# Refining a nanobody against a Shuttleworthia protein

The target was a dinitrogenase iron-molybdenum cofactor biosynthesis domain-containing protein from Shuttleworthia, or possibly one domain of it.

Target sequence: MPDRRIPMGLNYVAVTYDAGKPIPRFEKASYFNIYYVKAGKYSHGQMLSTLDIPADQLVDQLTAMRIKRVIARDFAPKSMALLRKAGIEFYGFSGGTDAAIAAYTRGELSPL

Starting nanobody (VHH): EVQLVESGGGLVQAGGSLRLSCVASGIDIEDHVLAWYRQPPGNERDWVATISDVKIVYADSVKGRFTVSRDNAKNTLYLQMNSLEPEDTATYYCWDFEEDIWGQGTLVTVSS

Predicted starting complex, target first:
Amino acid sequence: MPDRRIPMGLNYVAVTYDAGKPIPRFEKASYFNIYYVKAGKYSHGQMLSTLDIPADQLVDQLTAMRIKRVIARDFAPKSMALLRKAGIEFYGFSGGTDAAIAAYTRGELSPL
Amino acid sequence: EVQLVESGGGLVQAGGSLRLSCVASGIDIEDHVLAWYRQPPGNERDWVATISDVKIVYADSVKGRFTVSRDNAKNTLYLQMNSLEPEDTATYYCWDFEEDIWGQGTLVTVSS
């Protein structure tokens, strides 16, 4: 039997979020919006509070949640190293959270 | 229908211990990412810990004092809280990431 504990076809993408503003830097986000992406479409699911969480702990939490992709305005070099070590792809974007996930879903973003 | 029901909250003296339970129905907790959050009186909901088949992660404020575990046969998530401090006073919630479902919460009051 295939292992059903990891949903097939699911692709979670985390996007930094700061209400009423463009998406913030990875290390400065108050929240992550968690999007579920399938077949070129996306839906917003959950919001994860990340205020005052250090970058290594953020990366560990994304790993625990099986999130393999993250979008932020930009990333400090230490955060990029942690994300690479964890096997998490990361993308830069300037704009709002909906624009970021839409651009990602359309294949318009390249991993850093 | 997915449901999460927390129990085990109560009044405890500083330095004491308490174990919270979150009983799940409608899912197998073994297959899901689960988390504990808490909401101190008059404050926003704070992340406490996340557990999955990949990793267990704790907020810095609870590391070394709190332990998350699960009993798959009882479909129950536990939060063992040791060395309790007054700042641990909060309503504690369990959360299922995949279903985006919260329990009703259980109140923990730590007195000096």

Numbering runs sequentially along each chain, rather than following an antibody scheme. The target's site combined a hydrophobic patch (Tyr12, Ile34, Ala64, Met65) with polar glutamines (Gln46, Gln57, Gln61) and two charged residues, Asp60 and Arg66. The binder met it mainly through its CDR2 and CDR3 loops and part of its framework.

Every structure and binding change here was computed, not measured. Each round made one substitution in the template, the best design so far.

## Round 1: F97M

There was reason to expect that F97M weakened binding. In CDR3, Phe97 had rested against the target's Tyr12, Ile34, Gln46 and Met65, with its backbone hydrogen-bonded to Gln46. The methionine variant could not be placed reliably, perhaps because this template relied on the rigid ring.

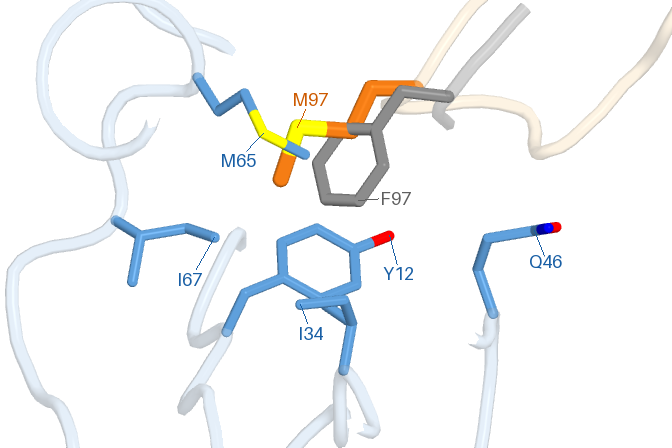
F97M, with the old side chain gray, the new one orange, and target Tyr12, Ile34, Gln46, Met65 and Ile67 blue. The close-ups each come from a single predicted structure, whose polar contacts are dashed; the text goes by what most predictions agree on, which may be fewer bonds.

## Round 2: A59P

With A59P installed, the nanobody was predicted to be a far superior binder, and it became the template. Both alanine and proline at this CDR2 position only grazed the target's Gln57, so contacts did not explain the gain. Proline restricts backbone rotation and may have steadied the neighboring interface residues.

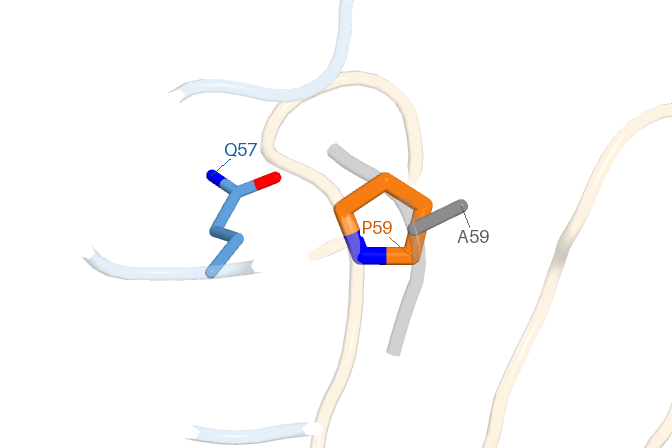
A59P beside target Gln57.

## Round 3: F97Y

For F97Y, the prediction was much looser binding. The binder adopted a different pose, in which Tyr97 lay against the target's Glu27, Asp56 and Lys78 and hydrogen-bonded to Ser79. The added hydroxyl probably suited the original hydrophobic patch poorly, since burying a polar group without a partner is costly.

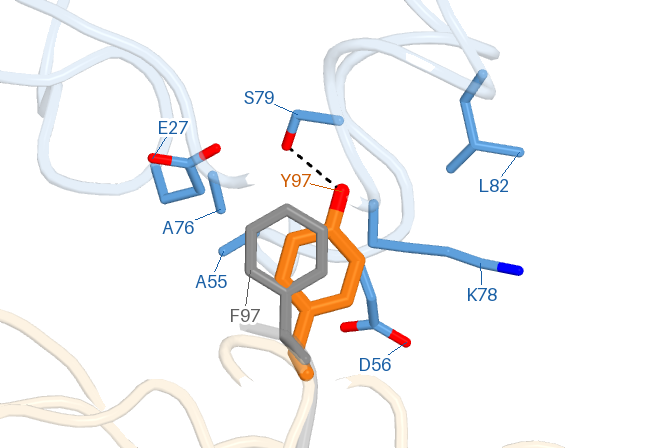
F97Y, with the old binder laid onto the new pose, near target Glu27, Asp56, Lys78 and Ser79.

## Round 4: D100S

D100S made the modelled binding far worse. Asp100 in CDR3 had leaned on the target's Gln46, whereas serine yielded no dependable pose. Its shorter side chain may have been unable to maintain that contact.

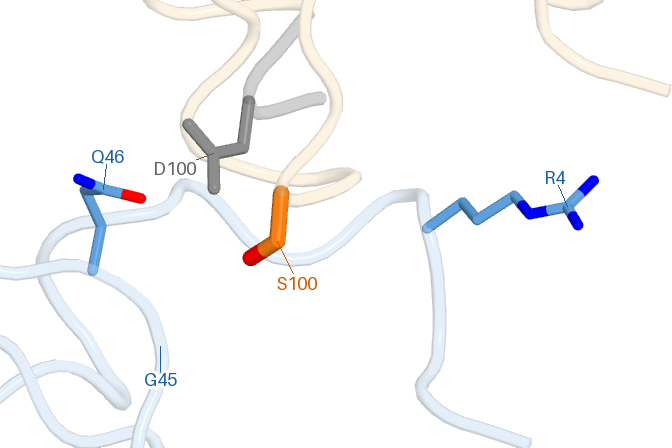
D100S near target Arg4, Gly45 and Gln46.

## Round 5: V54F

V54F was expected to weaken binding greatly. Val54 in CDR2 had touched the target's Thr63, and phenylalanine lay against Arg66 instead. The bulky ring may have disturbed that arginine, a salt-bridge partner of the binder's Asp53 and Glu98.

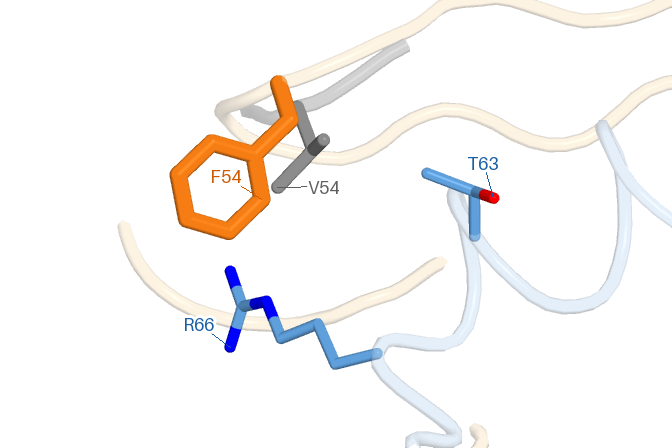
V54F near target Thr63 and Arg66.

## Round 6: F97M

With F97M installed in the Pro59 template, the nanobody was predicted to be a superior binder, and it became the new template. Met97 kept the contacts with the target's Tyr12 and Met65, gave up Ile34 and Gln46, and reached Ile67. The target's Arg66 gained a hydrogen bond to the backbone of binder Asp31 and contact with binder Val33, while binder Tyr37 hydrogen-bonded to target Gln61. Binder Lys55 lost its packing against target Asp60.

Only Pro59 distinguished this variant from that of round 1. Flexible methionine may have become useful once the binder was steadier elsewhere: a substitution's value can depend on its background.

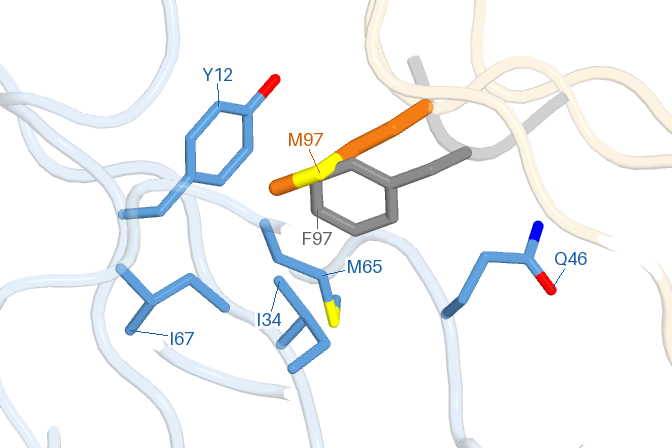
F97M among target Tyr12, Ile34, Gln46, Met65 and Ile67.

## Round 7: S52L

For S52L, the computed binding was much looser. Ser52 in CDR2 had hydrogen-bonded to the backbone of the target's Ala64. Leucine, which is larger and has no hydroxyl for that bond, left the binder's placement uncertain.

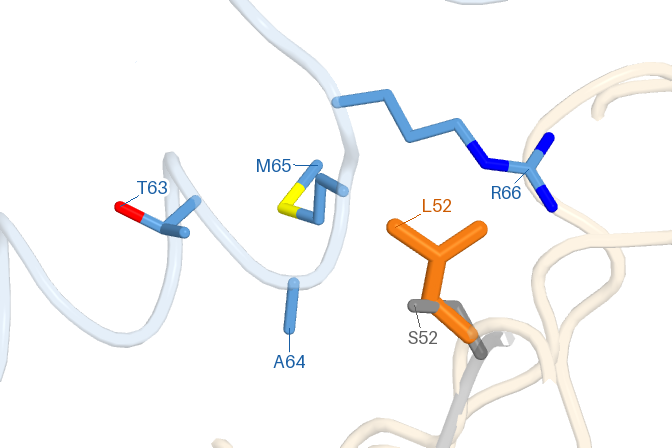
S52L, laid onto the earlier design's pose, near target Thr63, Ala64, Met65 and Arg66.

## Round 8: S52V

S52V made the nanobody bind far worse in the prediction. No trustworthy pose emerged here either. Because the smaller valine also failed, losing the hydrogen bond to target Ala64 seemed a likely shared cause, although crowding remained possible.

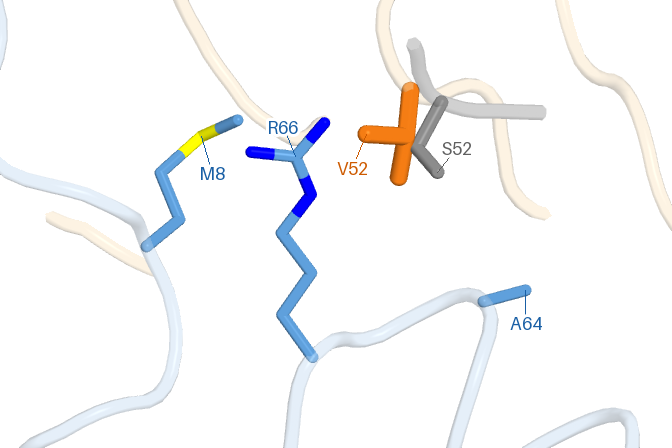
S52V near target Met8, Ala64 and Arg66.

## Round 9: E98I

There was reason to expect much weaker binding from E98I. Glu98 in CDR3 had formed a salt bridge with the target's Arg66. Isoleucine has no charge to pair with arginine, which plausibly explained why the variant found no convincing pose.

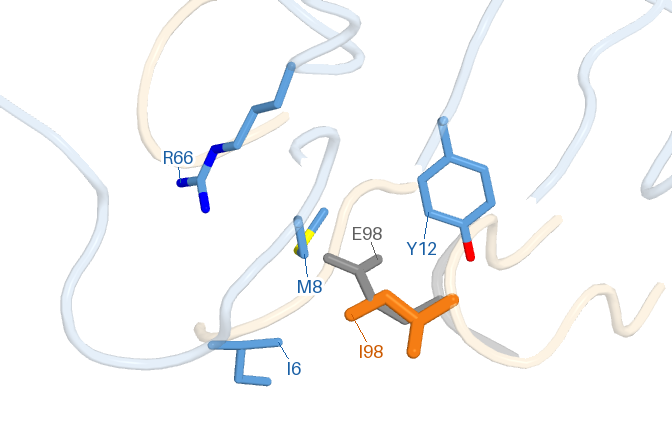
E98I near target Ile6, Met8, Tyr12 and Arg66.

## Round 10: V57N

With V57N installed, the nanobody was predicted to be a far inferior binder. Val57 in CDR2 had nestled against the target's Asp60 and Ala64, but the asparagine variant could not be positioned with confidence. A polar amide was probably a poor match for the alanine's methyl group.

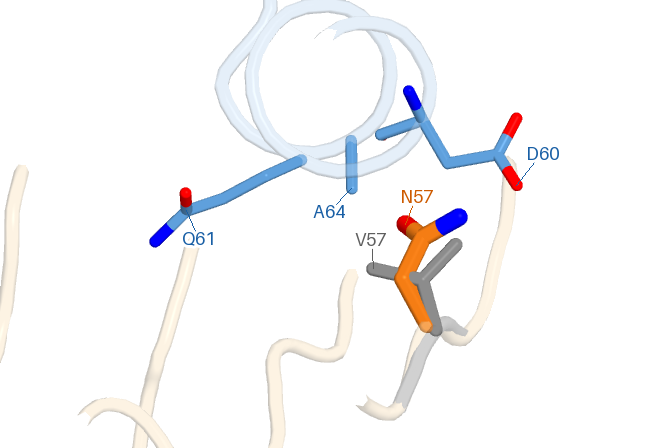
V57N, laid onto the earlier design's pose, near target Asp60, Gln61 and Ala64.

## Round 11: V57S

For V57S, the prediction was looser binding. Ser57 still touched the target's Asp60 but no longer reached Ala64, and binder Trp102 lost contact with target Leu48. Binder Lys55 regained its packing on target Asp60, and the backbone of binder Met97 hydrogen-bonded to target Tyr12, but these gains evidently did not compensate. Both polar replacements suggested that valine's nonpolar surface mattered.

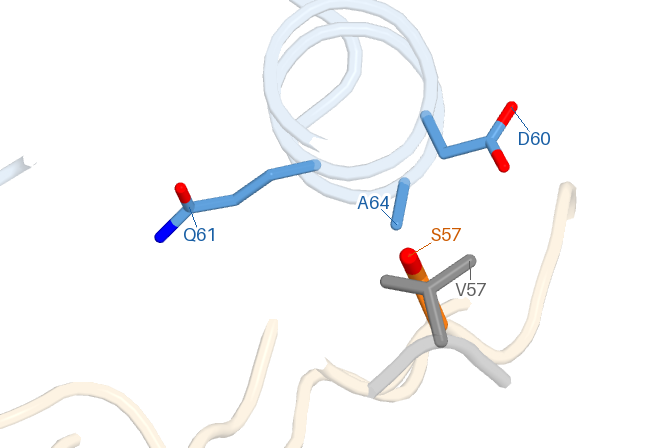
V57S near target Asp60, Gln61 and Ala64.

## Round 12: E98Y

E98Y made the computed binding far worse. Tyrosine replaced the glutamate that had paired with the target's Arg66, and no reliable complex resulted. An aromatic ring can stack against arginine, but here it apparently could not stand in for a negative charge.

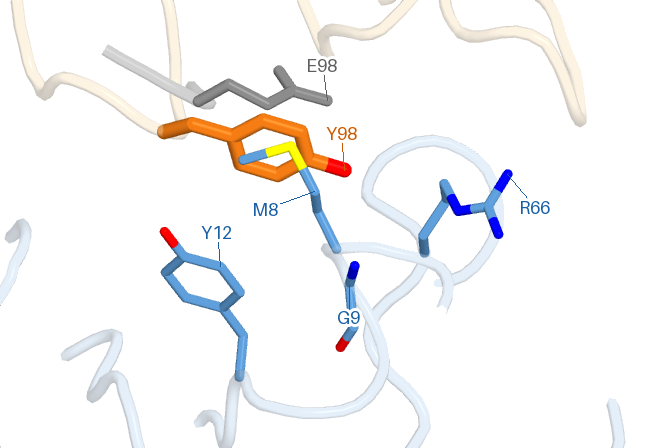
E98Y near target Met8, Gly9, Tyr12 and Arg66.

## Round 13: K55M

K55M was expected to make binding much weaker. Lys55 in CDR2 had formed a salt bridge with the target's Asp60 while lying along Thr63 and Ala64. With methionine, the pose was uncertain. Since methionine keeps a long, flexible chain, the missing charge was the likelier cause.

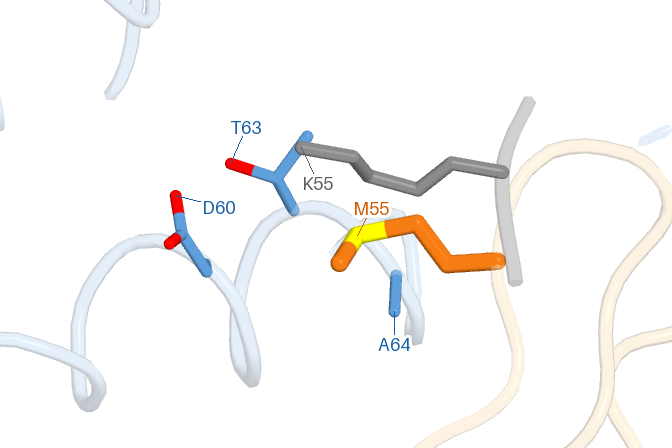
K55M near target Asp60, Thr63 and Ala64.

## Round 14: P59D

Carrying P59D, the nanobody was modelled as a far inferior binder. Pro59 had merely brushed the target's Gln57, yet aspartate left no well-defined pose. So large an effect from so little contact again suggested that proline acted through backbone shape.

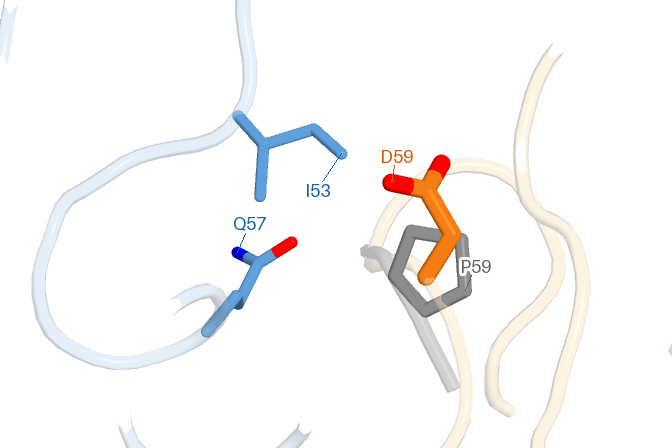
P59D, laid onto the earlier design's pose, near target Ile53 and Gln57.

## Round 15: E98F

For E98F, much looser binding was predicted. Phe98 settled against the target's Met8 and Tyr12, but the salt bridge to Arg66 was gone. Hydrogen bonds from the binder's Asp31 backbone to target Arg66, and from binder Trp102 to target Gln46, also disappeared. New hydrophobic contact apparently could not repay these polar losses.

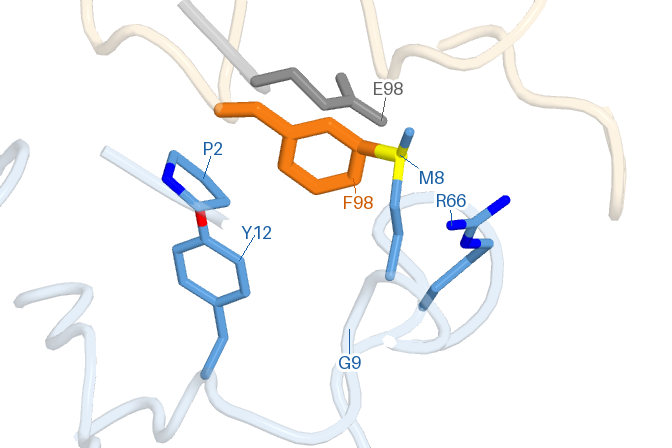
E98F near target Met8, Tyr12 and Arg66.

## Round 16: D100N

D100N made the nanobody bind better in the prediction, and it was kept. Asp100 had packed against the target's Gly45 and Gln46 and hydrogen-bonded to Gln46. Asn100 retained that bond and the Gly45 contact, and added a hydrogen bond to the Gly45 backbone. Unlike a carboxylate, an amide can donate hydrogen bonds. The new bond may have outweighed the loss of packing on target Gln46 and of binder Trp102's hydrogen bond to that residue.

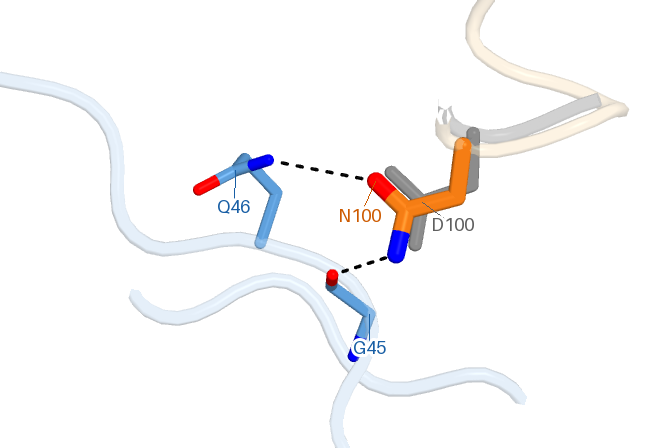
D100N beside target Gly45 and Gln46.

## What this target wants from a binder

The best design carried A59P/F97M/D100N. Its interface was modelled with confidence, and it was predicted to bind far better than the starting nanobody.

Final sequence: EVQLVESGGGLVQAGGSLRLSCVASGIDIEDHVLAWYRQPPGNERDWVATISDVKIVYPDSVKGRFTVSRDNAKNTLYLQMNSLEPEDTATYYCWDMEENIWGQGTLVTVSS

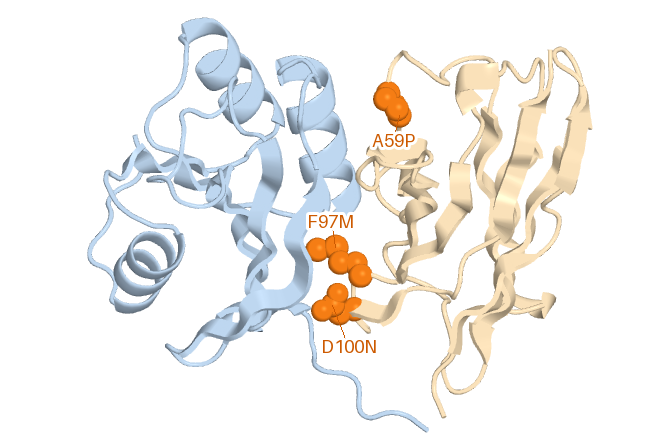
The final complex, with the target pale blue, the binder pale orange, and side chains that differ from the start as orange spheres.

The predictions favored nonpolar packing supported by matched charges. The binder's Val33, Trp95 and Met97 covered target Met65, its Trp47 met target Ile53 and Gln61, and its compact Val57 sat against target Ala64. The target's Arg66 paired with acidic binder residues at 53 and 98, and its Asp60 with a lysine at binder position 55. Small polar side chains, the binder's Ser52 and Asn100, hydrogen-bonded to the target's backbone. Proline was favored at binder position 59, and methionine outperformed phenylalanine at 97 only alongside it.

On the binder, the predictions argued against removing the charge at 55 or 98, placing hydrophobic residues at 52 or polar ones at 57, and using phenylalanine at 54, tyrosine at 97 or serine at 100.